# Varying an antibody Fv against a putative pterin-4-alpha-carbinolamine dehydratase

The starting design is an antibody Fv modelled against a bacterial protein, a putative pterin-4-alpha-carbinolamine dehydratase. All structures and binding effects described here come from computer prediction, with nothing measured at the bench.

Target sequence: MKALSEKQINEKLNEFEGWDYHEGALHTIFEFEDFKEAFSAMTRIAFEAEKMQHHPEWSNVYNSLEIYLSTHDADGVTEKDFELAKIIDDLIG

Starting design: VH: EVQLVQSGAEVKKPGSSVKVSCKASGYTHLRYYIHWVRQAPGQGLEWIGEIRDSNGKTKYNQKFKDRATLTVDKSTSTAYMELSSLRSEDTAVYYCARSPMTRNNRYLRVWGQGTLVTVSS VL: DIQMTQSPSSVSASVGDRVTITCKASQSIDYYLAWYQQKPGKSPKLLIYKGNILQSGVPSRFSDSGSGTDFTLTISSLQPEDFATYFCQQGYSDIFTFGGGTKVEIK

Predicted complex (target, then binder):
Amino acid sequence: MKALSEKQINEKLNEFEGWDYHEGALHTIFEFEDFKEAFSAMTRIAFEAEKMQHHPEWSNVYNSLEIYLSTHDADGVTEKDFELAKIIDDLIG
Amino acid sequence: EVQLVQSGAEVKKPGSSVKVSCKASGYTHLRYYIHWVRQAPGQGLEWIGEIRDSNGKTKYNQKFKDRATLTVDKSTSTAYMELSSLRSEDTAVYYCARSPMTRNNRYLRVWGQGTLVTVSS
Amino acid sequence: DIQMTQSPSSVSASVGDRVTITCKASQSIDYYLAWYQQKPGKSPKLLIYKGNILQSGVPSRFSDSGSGTDFTLTISSLQPEDFATYFCQQGYSDIFTFGGGTKVEIK
């Protein structure tokens, strides 16, 4: 498993309007309508994350869901992180 | 490619209203804020407000709160800005633009072409 | 509201010059600043966001520095297509505010 360079990460991020590269990870803060929508999204994401065996670092406060994606074994961001980010975007959109 | 296409130029009399449309195309998910920004001739940019396209919830610049109304029609992917009680100083180009529904990415990557509204007595 | 004070209001420069534009927020906006370029008769175009992330297709001669309250847009070697008006914008608060703009003119 290989970490992407910062240049590669920034190029890929141009395809992800709601994500940035922050503190060594892909990062976003989704704002949902209410807690039920945020929790429903987390539940759907959790099933997909378990299916691909790649899990987000995240926190939720009411309607806000903050997500960090990175690959610990690679000490950085990998293609798996972008794959999960796309899944998340598709689920929430 | 994502595009925001606005309605054509309008000439209005003082005291009337104008309704500008902004149609989104080129994407399949409506999880964005649609913003309205105006620019008077030779002046800077002034934010009017935003509307969340998924549920129609709005937030306004207080300057415009009593005169501006933002709406969306999800079936046509079209946002609207209505400005009432028009005055000559409302003469400006009105832009729509969008940002994602995330707190950490509140900047405007996609803009409409602008709609000139001229208010003359 | 967070006031964005942009300076200078205009600058006359020649092709190849280094141009520096500053933007100051009335309170900390962390790194939530964007820069836009606007040519006459056109919509603003996003150049840089989040303290030096270049929008796709923006040349590397454009850069941003700063955080908190003080931000600087730099054009390292001005090109003919860079003559335009530039705006900063804070995205920290619920209310968007823009700087007053800086017109970069040929001279």
């Amino acid at each position: 498993m290989k970490a992407l360079s910062e240049k590669q990460i920034n190029e890929k991020l141009n395809e992800f309007e709601g994500w940035d590269y922050h503190e060594g990870a892909l990062h976003t803060i989704f704002e949902f309508e209410d807690f039920k929508e945020a929790f429903s999204a987390m539940t759907r994401i959790a099933f997909e994350a378990e299916k691909m065996q790649h899990h987000p670092e995240w926190s939720n406060v009411y309607n806000s869901l903050e997500i960090y994606l990175s690959t610990h074994d690679a000490d950085g961001v990998t293609e798996k992180d972008f794959e999960l980010a796309k899944i998340i975007d598709d689920l929430i959109g | 490619e994502v595009q925001l296409v606005q309605s054509g130029a309008e000439v209005k009399k003082p005291g009337s209203s104008v309704k500008v449309s902004c149609k989104a195309s080129g994407y399949t998910h409506l999880r964005y804020y649609i913003h309205w920004v105006r620019q008077a001739p030779g002046q800077g940019l002034e934010w009017i407000g935003e509307i969340r396209d998924s549920n129609g919830k709005t937030k306004y610049n207080q300057k415009f709160k009593d005169r501006a109304t933002l709406t969306v029609d999800k079936s046509t992917s079209t946002a609207y800005m209505e400005l009432s009680s028009l005055r000559s100083e409302d003469t400006a180009v009105y832009y729509c633009a969008r940002s994602p529904m995330t707190r950490n990415n509140r900047y405007l990557r996609v803009w409409g072409q602008g709609t000139l509204v001229t208010v003359s007595s | 509201d967070i006031q964005m004070t942009q300076s200078p209001s205009s600058v006359s420069a020649s092709v190849g010059d280094r141009v520096t534009i500053t933007c100051k927020a009335s309170q900390s906006i962390d790194y939530y600043l964007a820069w836009y370029q606007q040519k006459p008769g056109k919509s603003p175009k996003l150049l840089i966001y989040k303290g030096n992330i270049l929008q796709s297709g923006v040349p590397s001669r454009f850069s941003d520095s700063g955080s908190g309250t003080d931000f600087t847009l730099t054009i390292s070697s001005l090109q003919p297509e860079d003559f335009a008006t530039y705006f900063c914008q804070q995205g920290y608060s619920d209310i968007f505010t823009f700087g007053g703009g800086t017109k970069v003119e040929i001279k």

Numbering runs sequentially along each chain rather than by an antibody scheme, and binder residues are labelled VH or VL.

CDR-H3 lies along a target strand, where VH Met101 and Arg103 make backbone hydrogen bonds with target Glu31 and Ile29. Acidic target residues surround this pairing: Glu17 forms a salt bridge with VH Arg98, Glu31 with VH Arg103, and Asp20 with VL Lys50. CDR-H1 reaches the target's C-terminal Ile92 and Gly93.

## VH S99R

VH Ser99, in CDR-H3, has no steady contact with the target. With arginine here, predicted binding is essentially unchanged, and the starting design remains the incumbent, the best design so far. The arginine finds no lasting partner either, although a few contacts change elsewhere.

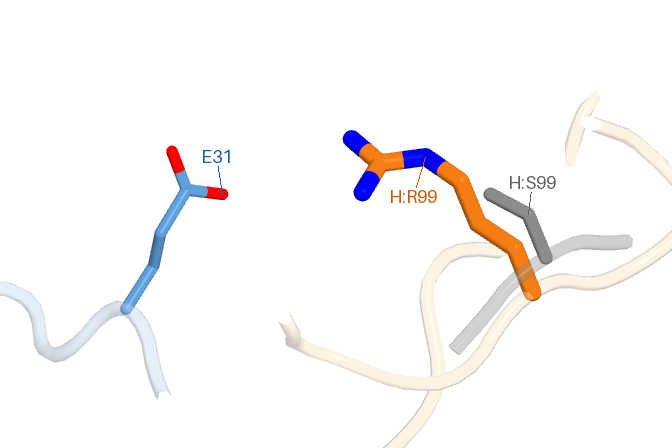
VH S99R near target Glu31, with the old side chain in gray, the new one in orange and the target in blue. The close-ups each come from a single predicted structure, whose polar contacts are dashed; the discussion ignores those that don't recur across predictions.

## VH R98G

VH Arg98, at the base of CDR-H3, pairs with target Glu17. Predicted affinity falls sharply with glycine, and the mutant is set aside. It cannot be placed on the target with confidence. The lost salt bridge is a likely cause, and glycine may also loosen the loop.

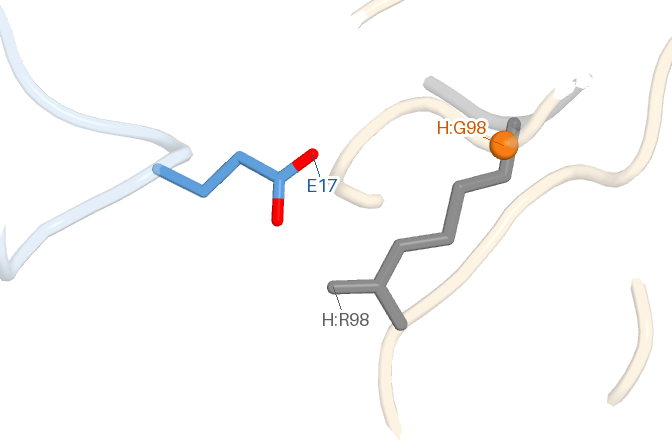
VH R98G laid onto the incumbent's pose, beside target Glu17.

## VH R109N

VH Arg109, in CDR-H3, rests against target Glu17. The asparagine mutant ranks about level, so the incumbent stays. The new amide hydrogen-bonds to the same glutamate, and VL Tyr31 gains a hydrogen bond to target His22, apparently an even trade.

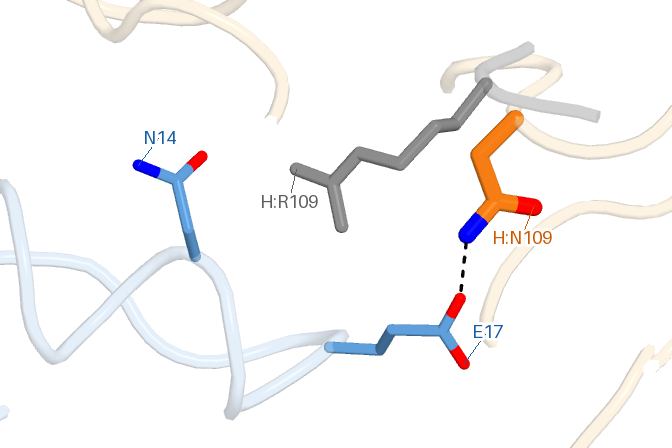
VH R109N with target Asn14 and Glu17.

## VH K57E

VH Lys57, in CDR-H2, has no regular partner on the target. Reversing its charge improves predicted binding, and this mutant becomes the incumbent.

The glutamate makes no steady contact either, but the pose shifts. VH Leu30 now forms a backbone hydrogen bond with target Glu31 and touches target Phe32, while VH Thr102 and Arg103 give up contacts along the strand. No direct interaction at the substituted position explains the gain.

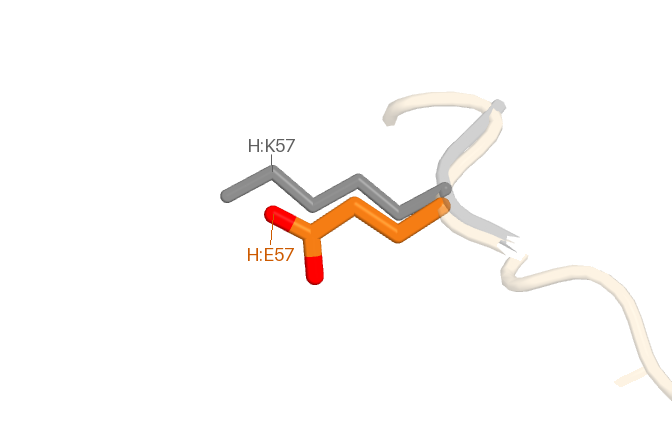
VH K57E, with the old binder laid onto the new pose and no target residue close enough to draw.

## VH R103T

In the shifted pose, VH Arg103 of CDR-H3 lies against target His22 and His27 and forms a salt bridge with target Glu66. Threonine leaves predicted binding about the same and is not kept. The shorter side chain loses these contacts, but VL Lys50 regains its salt bridge with target Asp20, which may compensate.

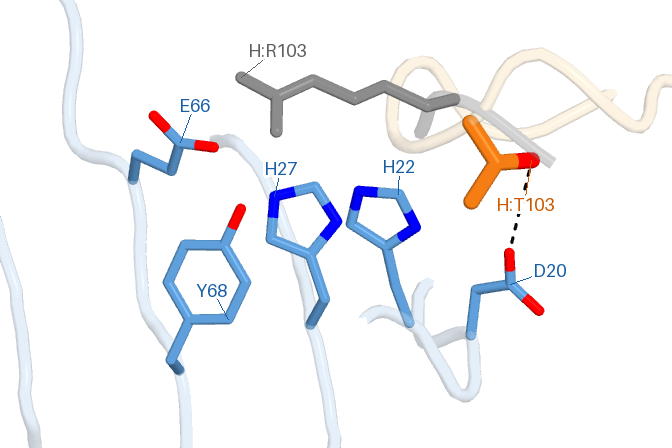
VH R103T among target Asp20, His22, His27, Glu66 and Tyr68.

## VH R52G

VH Arg52, in CDR-H2, forms a salt bridge with target Glu31. The glycine mutant ranks alongside the incumbent and does not replace it. The bridge disappears and the pose moves, returning VH Thr102 to target Ile29 and Phe30 as VH Leu30 lets go. The gains and losses seem to balance.

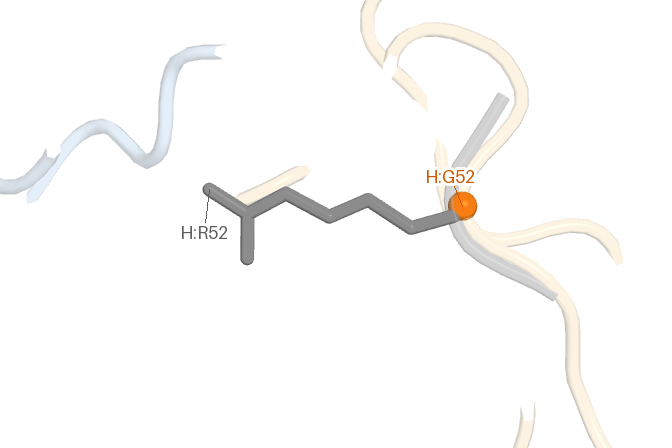
VH R52G, with the old binder laid onto the new pose and no target residue in drawing range.

## VH S99R on the K57E background

VH Ser99 still lacks a steady target contact in the incumbent. This time predicted affinity rises with arginine, and S99R is carried forward with K57E.

The arginine itself stays unpartnered, but the Fv resettles. VH Tyr32 hydrogen-bonds to target Glu17, and VH Tyr33 and Arg52 to target Glu31, while VH Leu30 loses its hold on target Glu31 and Phe32. The effect is probably indirect, perhaps through loop shape. A substitution that is neutral in one background can thus matter in another.

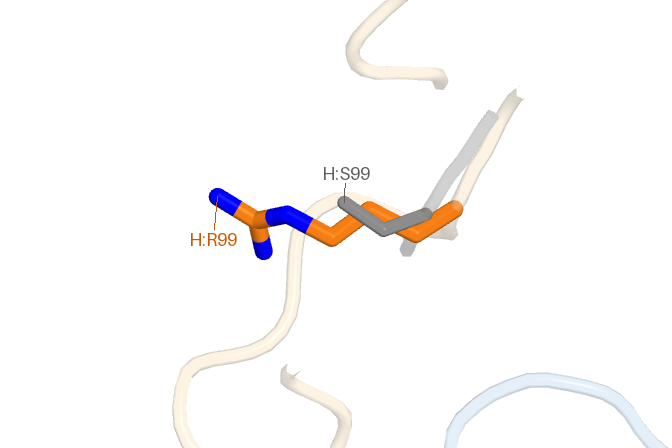
VH S99R, with the old binder laid onto the new pose and no target residue near enough to show.

## VH R98T

VH Arg98 keeps its salt bridge with target Glu17 in this incumbent. The threonine mutant is predicted to bind far worse and is dropped. As with glycine, no reliable pose emerges. Since threonine is much less flexible than glycine, the shared loss of a long, positive side chain is the simpler explanation.

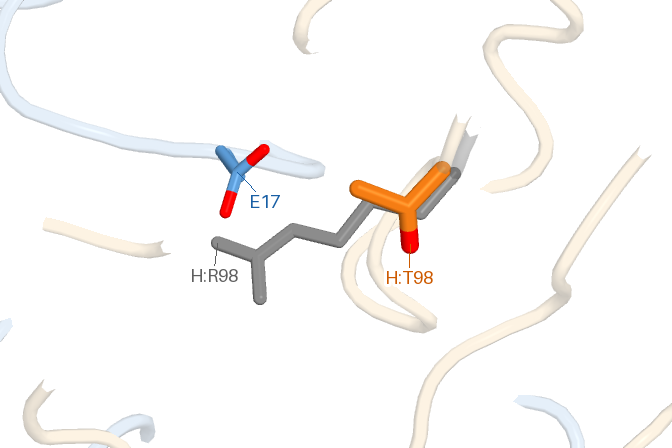
VH R98T laid onto the incumbent's pose, beside target Glu17.

## VH T102I

VH Thr102, in CDR-H3, nestles against target Gly18, Ile29 and Phe30. With isoleucine, the design ranks far lower, and the incumbent stands. The prediction yields no trustworthy complex. Both residues are beta-branched, so the extra bulk or the missing hydroxyl may be what this site rejects.

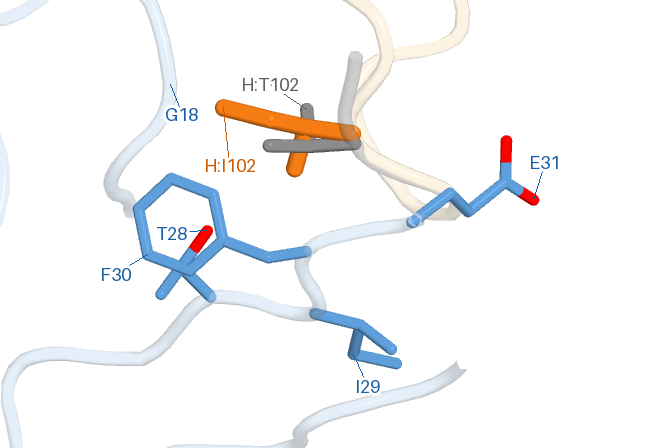
VH T102I with target Gly18 and Thr28 through Glu31.

## VH Y32D

VH Tyr32, in CDR-H1, hydrogen-bonds to target Glu17. Predicted binding is greatly reduced by aspartate, which is not retained. The mutant's placement is uncertain, but replacing a hydrogen-bond donor with a short acid near a glutamate plausibly exchanges attraction for repulsion.

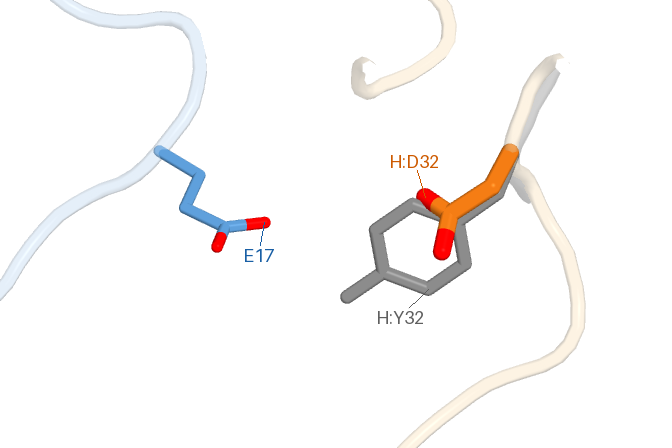
VH Y32D with target Glu17.

## VH N55D

VH Asn55, in CDR-H2, sits against target Glu33. The aspartate mutant ranks higher and takes over as incumbent, adding N55D to K57E and S99R.

The local contact does not explain this, since two negative charges now lie close together. The benefit may come from VH Arg31, which gains a salt bridge with target Glu33, a hydrogen bond to the backbone of target Glu31 and contact with target Phe32. These could outweigh both the repulsion and the contacts lost elsewhere.

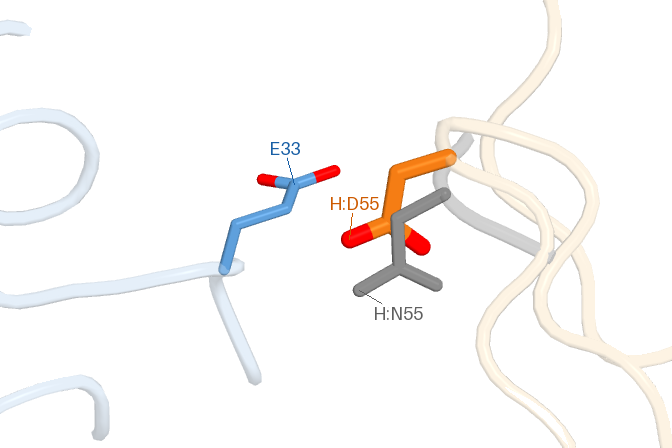
VH N55D with target Glu33.

## VH R31S

VH Arg31, in CDR-H1, now engages target Glu31, Phe32, Glu33, Ile92 and Gly93. Shortening it to serine makes predicted affinity fall steeply, so arginine stays. Serine holds no steady contact, and VH Arg52 and Ser54 also lose touch with target Glu33. The arginine may therefore help hold CDR-H2 against this acidic loop.

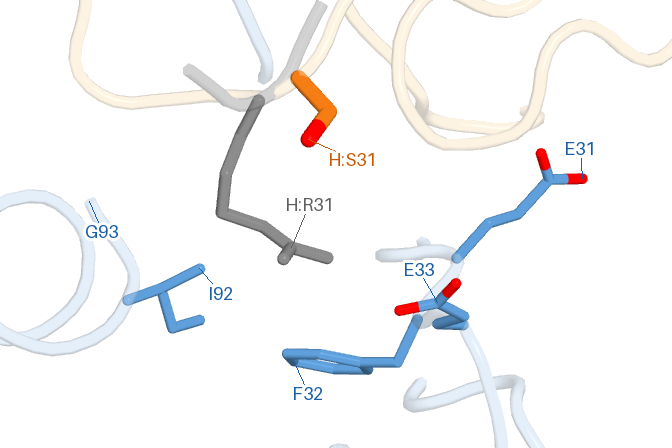
VH R31S with target Glu31, Phe32, Glu33, Ile92 and Gly93.

## VH N104I

VH Asn104, in CDR-H3, hydrogen-bonds to target Asp20 and the backbone of target Gly18 and Ile29, while lying against target His27 through Ile29. The isoleucine mutant is predicted to bind much worse and is discarded.

In a shifted pose, isoleucine touches target Ile29 and Glu31 and makes a backbone hydrogen bond with the former, while VH Arg31 loses its salt bridge. A hydrocarbon side chain cannot reproduce the amide's hydrogen bonds, which probably keep the loop aligned on the strand.

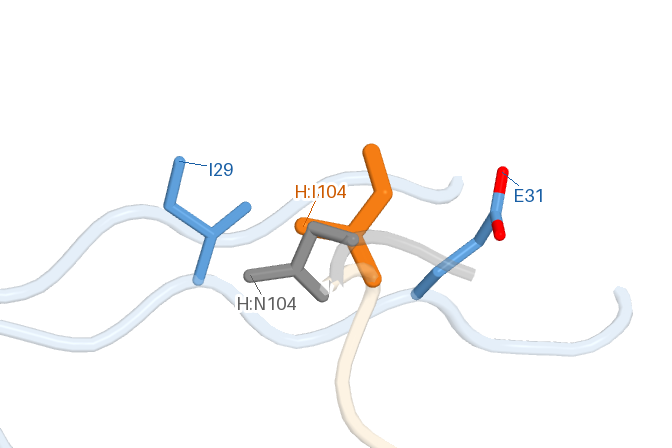
VH N104I with target Ile29 and Glu31, the old binder laid onto the new pose.

## VH P100H

VH Pro100, in CDR-H3, fits against target Glu17 and Gly18. Histidine ranks much lower, leaving the incumbent in place. The pose changes, the histidine only grazes target Gly93, and VH Arg31 parts from target Glu31 through Glu33. Proline's compact, rigid ring likely provides a fit and a loop shape that histidine cannot.

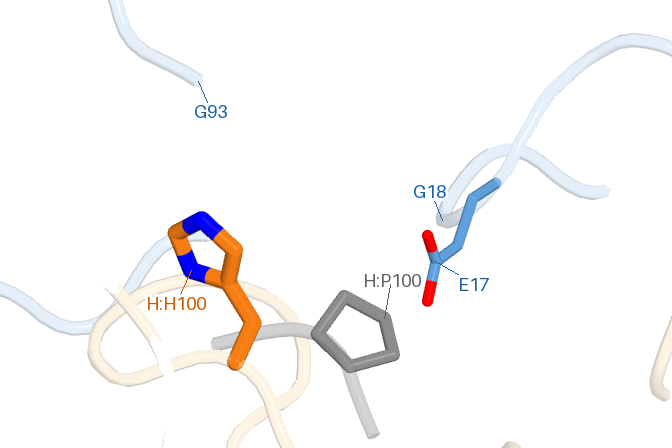
VH P100H with target Glu17, Gly18 and Gly93.

## VH Y32D on the N55D background

VH Tyr32 now both leans on target Glu17 and hydrogen-bonds to it. Predicted affinity again falls sharply with aspartate, and tyrosine is kept. The aspartate has no stable partner, and VH Pro100 loses contact with target Glu17 and Gly18. Lost reach and an unsuitable charge could explain the result in both backgrounds.

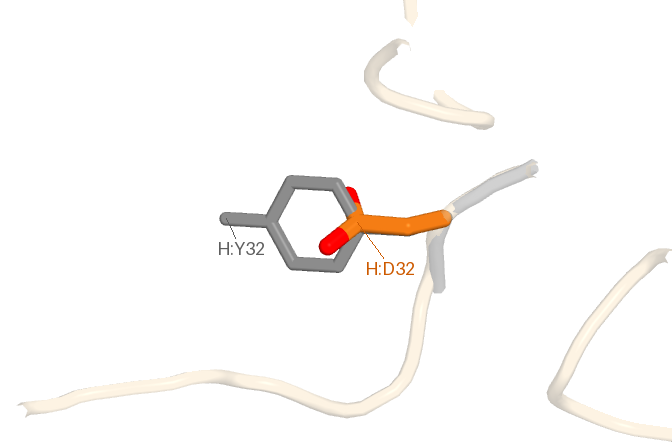
VH Y32D, with the old binder laid onto the new pose and no target residue close enough to draw.

## The final design

The best design carries VH K57E, S99R and N55D. It ranks far higher than the start, and its interface is predicted with confidence.

Final sequence: VH: EVQLVQSGAEVKKPGSSVKVSCKASGYTHLRYYIHWVRQAPGQGLEWIGEIRDSDGETKYNQKFKDRATLTVDKSTSTAYMELSSLRSEDTAVYYCARRPMTRNNRYLRVWGQGTLVTVSS VL: DIQMTQSPSSVSASVGDRVTITCKASQSIDYYLAWYQQKPGKSPKLLIYKGNILQSGVPSRFSDSGSGTDFTLTISSLQPEDFATYFCQQGYSDIFTFGGGTKVEIK

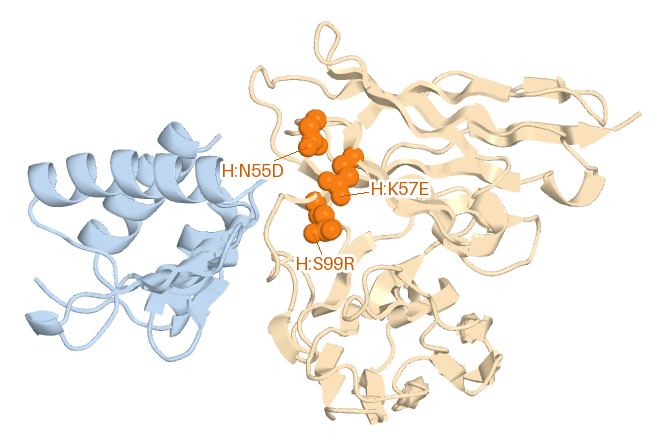
The whole final complex, with the target in pale blue, the binder in pale orange and the side chains changed by VH N55D, K57E and S99R as orange spheres.

## What this target wants from a binder

The predictions favor a CDR-H3 that pairs backbone to backbone with target Ile29 and Glu31, flanked by partners for the target's acids. Target Glu17 is best served by arginine at VH 98 and tyrosine at VH 32, and target Glu33 by arginine at VH 31. Within the loop, the preferred side chains are a compact proline at VH 100, a small polar threonine at VH 102 and a hydrogen-bonding asparagine at VH 104.

The substitutions to avoid are those that shorten either of these arginines, put an acid at VH 32, add bulk at VH 100 or place a hydrophobic isoleucine at VH 102 or 104. The arginines at VH 52, 103 and 109 appear more replaceable, although each is varied only in an earlier background. Finally, the predictions favor acids at VH 55 and 57 together with arginine at VH 99, apparently for the way they position the rest of the interface.